Shaping a nanobody against polyribonucleotide nucleotidyltransferase

The target, from bacterial polyribonucleotide nucleotidyltransferase: MDFGACVEILPGTEGLLHISQIAEERIANVTDVLKEGDELAVKVIEVDKTGRIRLSRKEVLIAQKAAKS

The starting nanobody: QVQLVESGGGLVQAGDSLRVSCAGSGFTFSRAYLGWFRQAPGKEREFVASIGRYGLTQYADSVRGRFTISRDNAESMMYLQMNSLKPEDTAVYYCAAREVRGTITISGHNFKYWGQGTQVTVSS

Computed backbone of the complex, before any changes:
Amino acid sequence: MDFGACVEILPGTEGLLHISQIAEERIANVTDVLKEGDELAVKVIEVDKTGRIRLSRKEVLIAQKAAKS
Amino acid sequence: QVQLVESGGGLVQAGDSLRVSCAGSGFTFSRAYLGWFRQAPGKEREFVASIGRYGLTQYADSVRGRFTISRDNAESMMYLQMNSLKPEDTAVYYCAAREVRGTITISGHNFKYWGQGTQVTVSS
Repeated sequence: MDFGACVEILPGTEGLLHISQIAEERIANVTDVLKEGDELAVKVIEVDKTGRIRLSRKEVLIAQKAAKS
Repeated sequence: QVQLVESGGGLVQAGDSLRVSCAGSGFTFSRAYLGWFRQAPGKEREFVASIGRYGLTQYADSVRGRFTISRDNAESMMYLQMNSLKPEDTAVYYCAAREVRGTITISGHNFKYWGQGTQVTVSS
């Protein structure tokens, strides 16, 4: 039942952060990694045909690791 | 005092449509993450649908394409339009709400406020 999180990325604009996109590793529960009130760096990975915004934290983490190498 | 009050349940036949409603008071409705859940006798309560404060919707796979969640912030109302109803949709339907305090709302989880439920019965 746990799909991920709804994230307000700009005033008036929401995107979906799916559980598979929260971290590089598989996670069992969204609440193990995310909490209400966290500051979150995310990237828009897709805007679908219905206008839904899909987000990824996983891609941000991958990019951050690559930049440090 | 936060209140969520469901209405519009009833007895219908398979294939029929029904719209259930949820009236919210005692909180800032327009800033809330809202959802519908259902519980059949002898089963655990299950997620049906949710809607973010700006209208981002999510649905359980069992209802996707048949049910539509919507909200009317001016009237402090949330709706669930249920089309092509099946006997397995028979359940008590609950509206639920969570106050949004930041930019992150965990989908389908940790709802704080709950209604008393409205019975939907679908006969074959």

The site spans the target's strand residues A5 to E8, T13 to L16 and R52, its helical V30 and T31, and loop residues including F3, G4 and L34 to D38. It mixes nonpolar side chains with acidic ones. Computation, not experiment, supplies every structure here and decides whether a swap strengthens binding, weakens it or leaves it alone.

Each mutant is made from, and compared with, the best design so far, called the incumbent. At first this is the starting nanobody, which has no reliable modelled position on the target. Numbering runs sequentially along each chain, not by an antibody scheme, and all swaps are in the binder.

1. What does V100I do in CDR3, where the valine has no dependable contacts? Predicted binding is about the same, and the incumbent stays. Isoleucine adds a carbon to a branched side chain, but the mutant's placement remains uncertain.

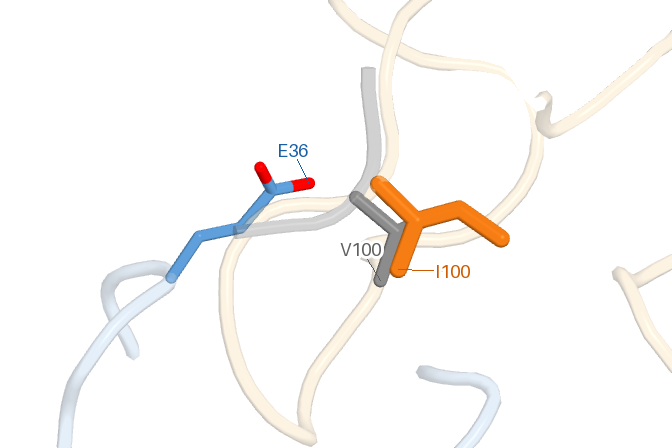
V100I near target E36, with the old side chain in gray, the new one in orange and target residues in blue. The close-ups each come from a single predicted structure, whose polar contacts are dashed; the discussion ignores those that don't recur across predictions.

2. What follows from T103N and T105Y, replacing CDR3 threonines whose partners are unknown? The mutant is predicted to bind more weakly and is dropped. Without a reliable pose, the loss cannot be traced to either the amide or the aromatic ring.

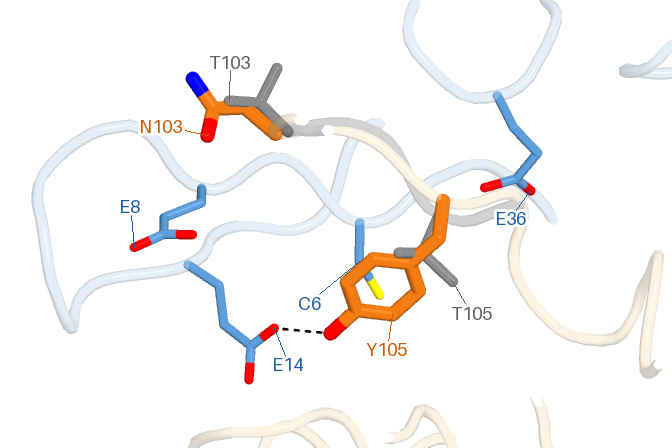
T103N and T105Y with target C6, E8, E14 and E36.

3. How does L56N fare in CDR2, where the leucine's contacts are also unresolved? Predicted binding is weaker, so leucine stays. A polar amide replaces a nonpolar side chain, but the model is too uncertain to show why that matters.

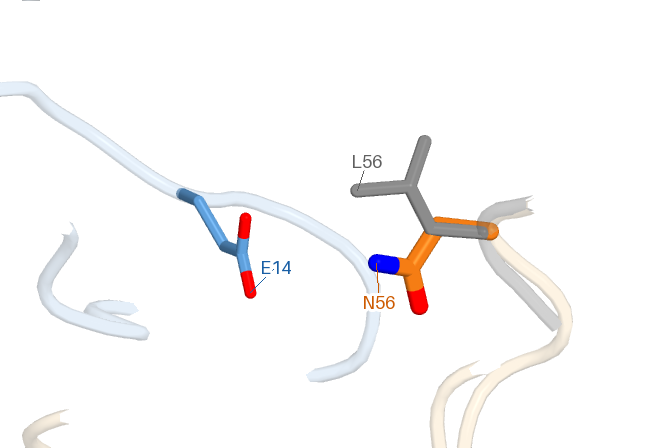
L56N near target E14, with the old binder laid onto the new pose.

4. What about T57I in CDR2 with I106A in CDR3, neither position having established partners? The pair weakens predicted binding and is discarded. One swap removes a hydroxyl and the other trims nonpolar bulk, and no trustworthy structure separates their effects.

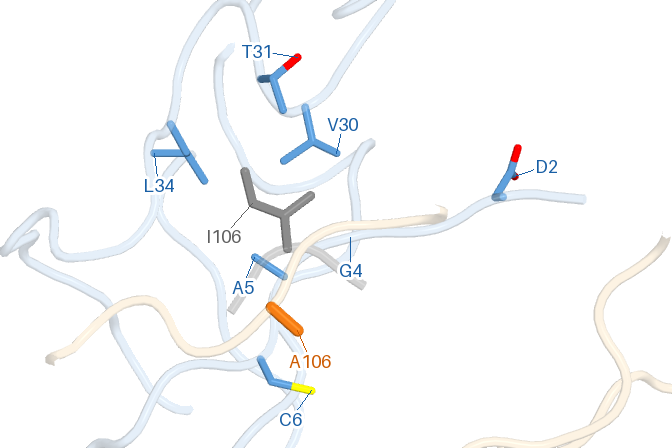
I106A with target G4, A5, C6, V30, T31 and L34.

5. Does H109T matter, at a CDR3 histidine with no assignable contacts? Predicted binding hardly moves, and the starting design remains the incumbent. The smaller threonine leaves the pose unsettled.

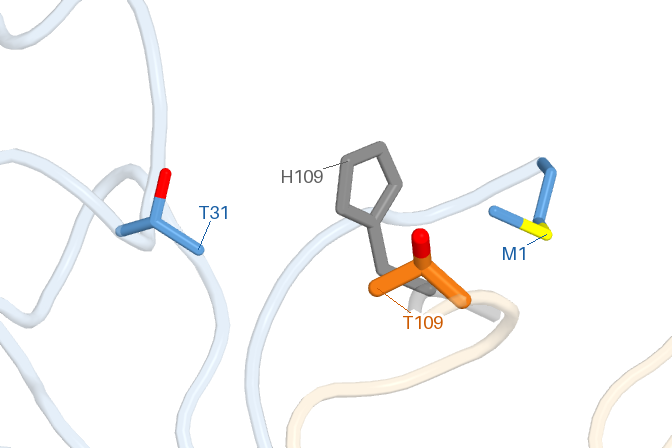
H109T with target M1 and T31.

6. What happens with S107L, at a CDR3 serine whose place on the target is unclear? Predicted binding is far stronger, and this mutant becomes the incumbent. A well-defined pose emerges, with L107 against target F3, G4, A5 and C6 and its backbone hydrogen-bonded to that of G4. Leucine probably anchors the loop by burying nonpolar surface that a small, polar serine cannot cover.

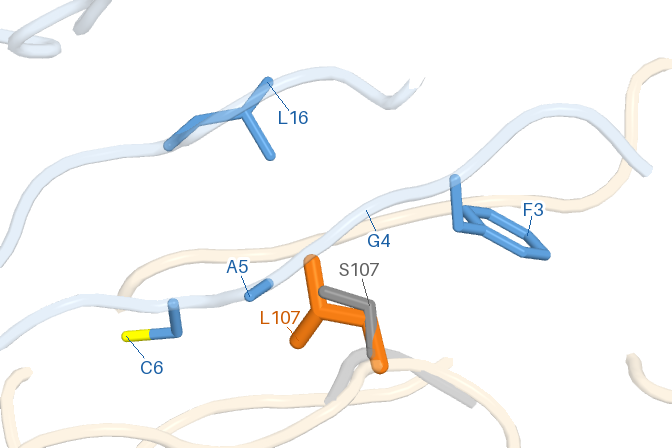
S107L with target F3, G4, A5, C6 and L16.

7. How do Y54L and I106F fare together? Binder Y54 hydrogen-bonds to target E8 and touches E8, G12 and E14, while binder I106 rests on target V30 and T31. The mutant is predicted to bind far more weakly and is dropped. It can no longer be placed reliably. Losing the tyrosine hydroxyl or crowding the helix with phenylalanine could each contribute.

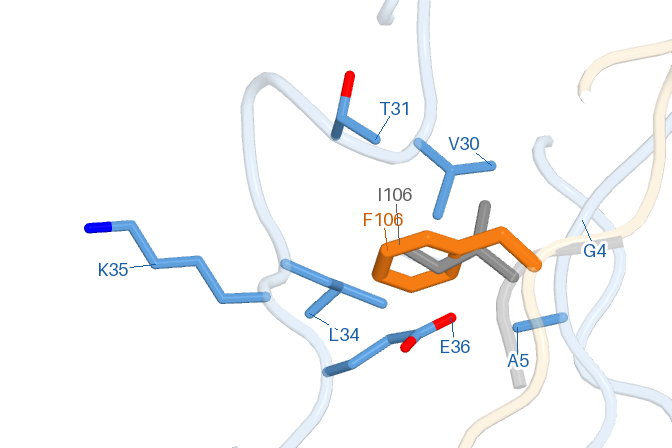
I106F with target G4, A5, V30, T31, L34, K35 and E36.

8. What does R98K do in CDR3, where arginine forms a salt bridge with target E36? Predicted binding is stronger, and the swap is carried forward. Lysine keeps the positive charge and the same salt bridge, so the contacts do not explain the gain.

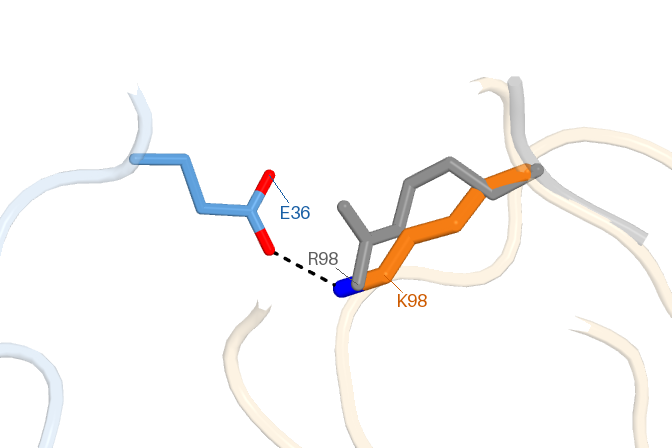
R98K with target E36.

9. What comes of I104Y with N110G, where the isoleucine touches target D38 and L40 and the asparagine only grazes T31? The mutant is predicted to bind more tightly, and both swaps join the incumbent. Y104 lies against target V7, L34, K35, E36 and L40 and hydrogen-bonds to the K35 backbone, while G110 has no lasting contact. Other contacts shift, including a new hydrogen bond from binder T105 to target E36. The ring plausibly fills this pocket better, though neither swap is tested alone.

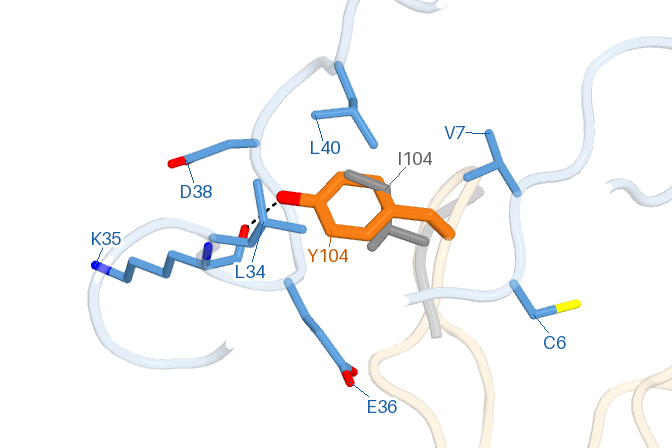
I104Y with target V7, L34, K35, E36, D38 and L40.

10. What does L107R do where leucine covers target F3, G4, A5 and C6? Predicted binding is far weaker, so the incumbent stands. Arginine keeps the backbone bond to G4 and reaches target L16 but leaves F3. Binder Q58 also loses F3, and binder T57 loses its backbone hydrogen bond to target R52. A charged group probably suits this nonpolar patch poorly.

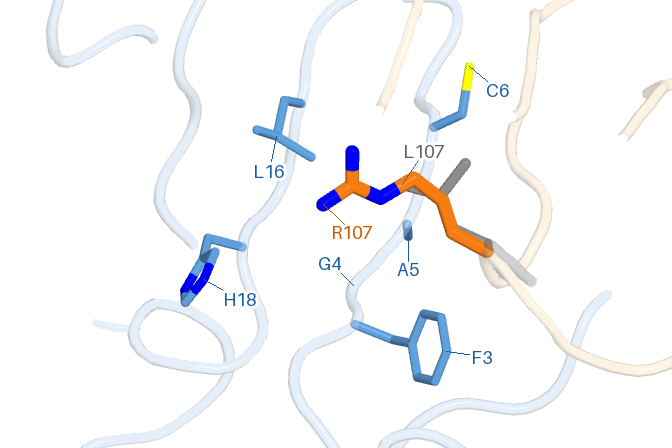
L107R with target F3, G4, A5, C6, L16 and H18.

11. How does Y54I fare in CDR2, where tyrosine hydrogen-bonds to target E8 and lies along G12 and E14? This mutant is predicted to bind more weakly and is set aside. Isoleucine still touches G12 and E14 and keeps a backbone hydrogen bond to E14, but loses E8 entirely. It likely lacks the reach and the hydroxyl to engage that carboxylate.

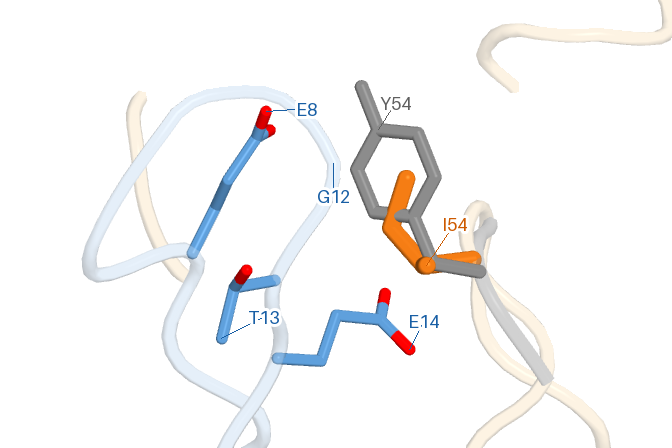
Y54I with target E8, G12, T13 and E14.

12. What follows from G52F, at a CDR2 glycine that just brushes target E14? Predicted binding is essentially unchanged, and glycine stays. The ring settles against target C6 and E14, and binder R31 gains a salt bridge with target E8. However, binder F47 and Q58 lose target F3, and binder L56 loses target L16. The gains and losses may cancel.

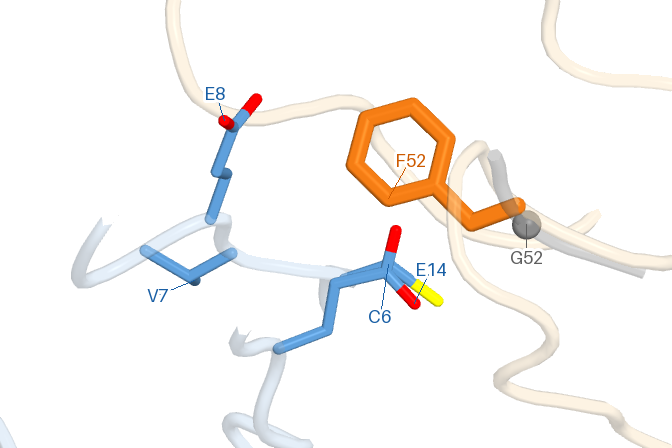
G52F with target C6, V7, E8 and E14.

13. What about Y104W, where tyrosine sits among target V7, L34, K35, E36 and L40 and bonds to the K35 backbone? Predicted binding is stronger, making this mutant the incumbent. Tryptophan keeps those neighbors, adds target A5 and hydrogen-bonds to the D38 backbone instead. The larger ring system probably fills the pocket more completely, outweighing a lost contact between binder I106 and target L34.

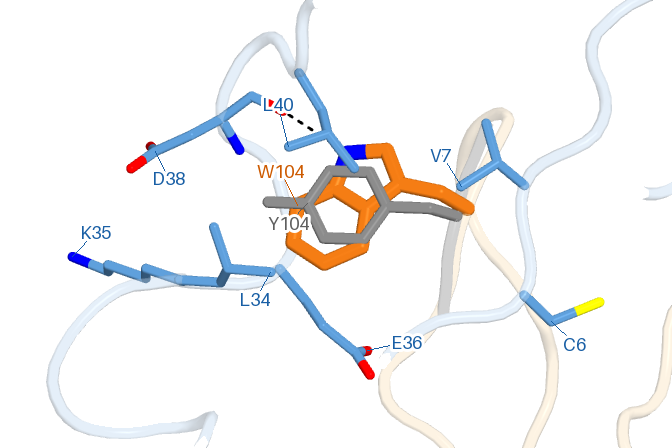
Y104W with target V7, L34, K35, E36, D38 and L40.

14. What does L56N do in this incumbent, where leucine touches target C6, E14, L16 and R52? The mutant is predicted to bind more weakly, so leucine remains. Asparagine hydrogen-bonds to E14 but gives up the packing. Binder R53 and Y54 lose backbone hydrogen bonds to target E14, as does binder T57 to target R52. Leucine's nonpolar bulk seems to hold CDR2 against the strands.

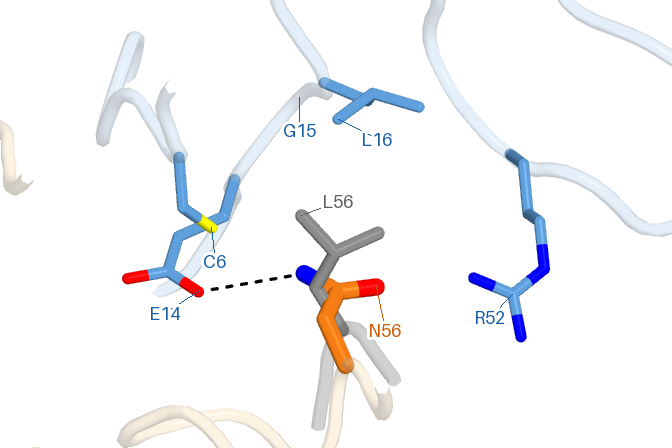
L56N with target C6, E14, G15, L16 and R52.

15. How does Y54L fare alone, replacing the tyrosine that bonds to target E8 and touches G12 and E14? Predicted binding is weaker, and the swap is dropped. Leucine touches target E8, G12, T13 and E14, but its side chain cannot hydrogen-bond. Both leucine and isoleucine lose the E8 bond, suggesting that packing alone does not replace tyrosine's hydroxyl.

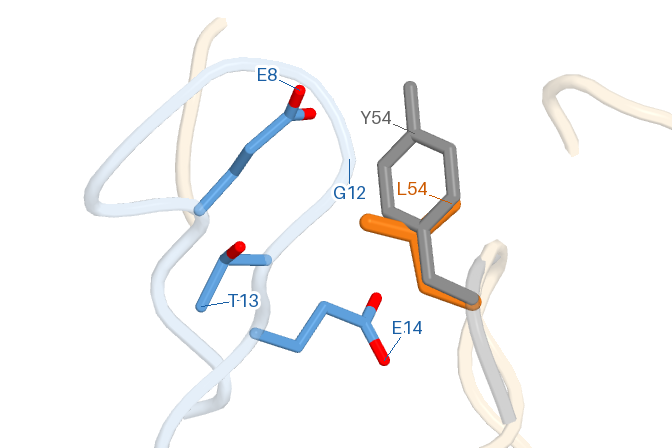
Y54L with target E8, G12, T13 and E14.

16. What happens with T105D, where threonine pairs its backbone with target C6 and hydrogen-bonds to E36? The mutant is predicted to bind far more weakly, and the incumbent holds. The backbone pairing survives, but aspartate puts a negative charge beside E36. Trading a hydrogen bond for repulsion probably explains the loss.

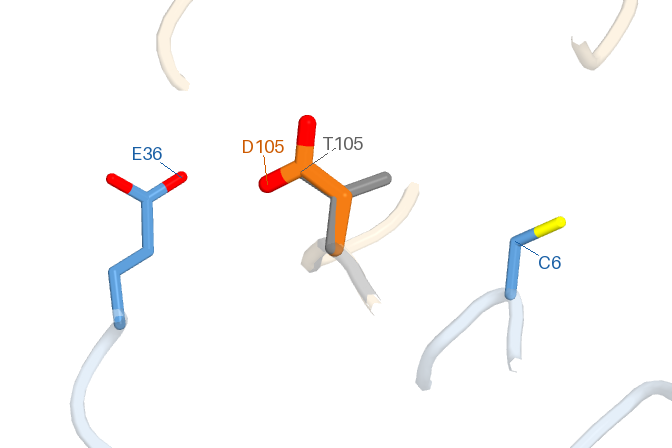
T105D with target C6 and E36.

17. What comes of L107G, at the leucine lying across target F3, G4, A5 and C6? Predicted binding is weaker, so leucine is kept. Glycine preserves only the backbone bond to G4. Together with serine and arginine, this suggests that the position needs nonpolar bulk.

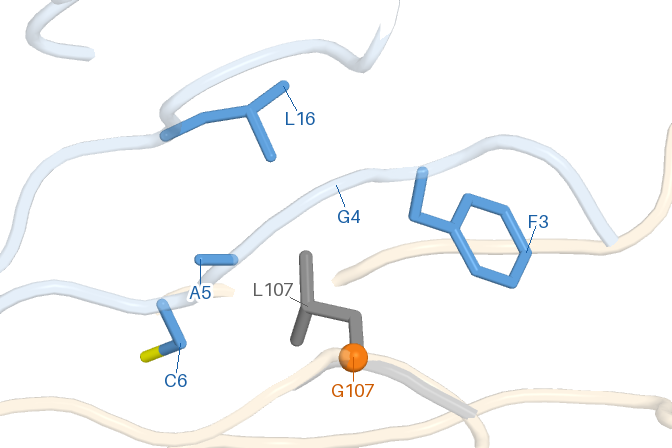
L107G with target F3, G4, A5, C6 and L16.

The best design is mutant 13, which carries R98K, I104W, S107L and N110G. Its modelled interface is confident, and it is predicted to bind far more tightly than the start.

Its sequence: QVQLVESGGGLVQAGDSLRVSCAGSGFTFSRAYLGWFRQAPGKEREFVASIGRYGLTQYADSVRGRFTISRDNAESMMYLQMNSLKPEDTAVYYCAAKEVRGTWTILGHGFKYWGQGTQVTVSS

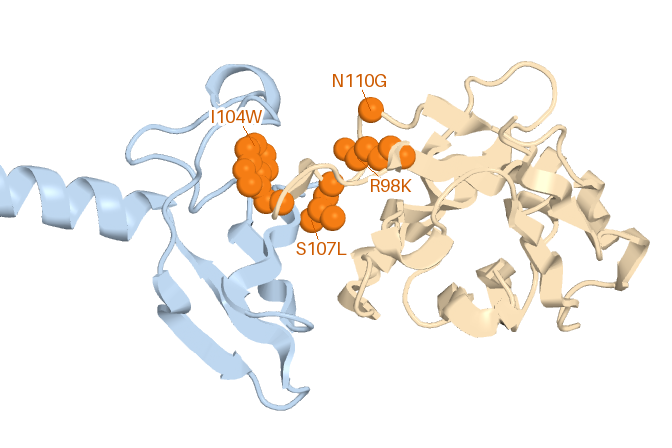
The whole final complex, with the target in pale blue, the binder in pale orange and side chains that differ from the start as orange spheres.

The predictions favor a CDR3 that runs along the target's strand, with binder T103, T105 and L107 pairing backbone to backbone with target E8, C6 and G4. Two side chains appear to anchor it. Position 107 favors a nonpolar residue such as leucine over target F3 to C6, the source of the largest predicted gain. Position 104 favors a large aromatic that can donate a hydrogen bond, with tryptophan the best tried, in the pocket by target V7, L34 and L40. Nearby, binder I106 covers target V30 and T31.

Around the target's acidic residues, the predictions favor positive charges and hydrogen-bond donors: binder K98 and T105 face target E36, and binder R53 and Y54 face target E8. CDR2 also does better with leucine at 56, against target C6 and L16, while binder F47 and Q58 cover target F3.

The swaps to avoid, by these predictions, put an acid at 105, a charged or tiny residue at 107, asparagine at 56, or an aliphatic side chain in place of tyrosine at 54. Added bulk, as at 52, brings no predicted benefit when new contacts come at the expense of existing ones.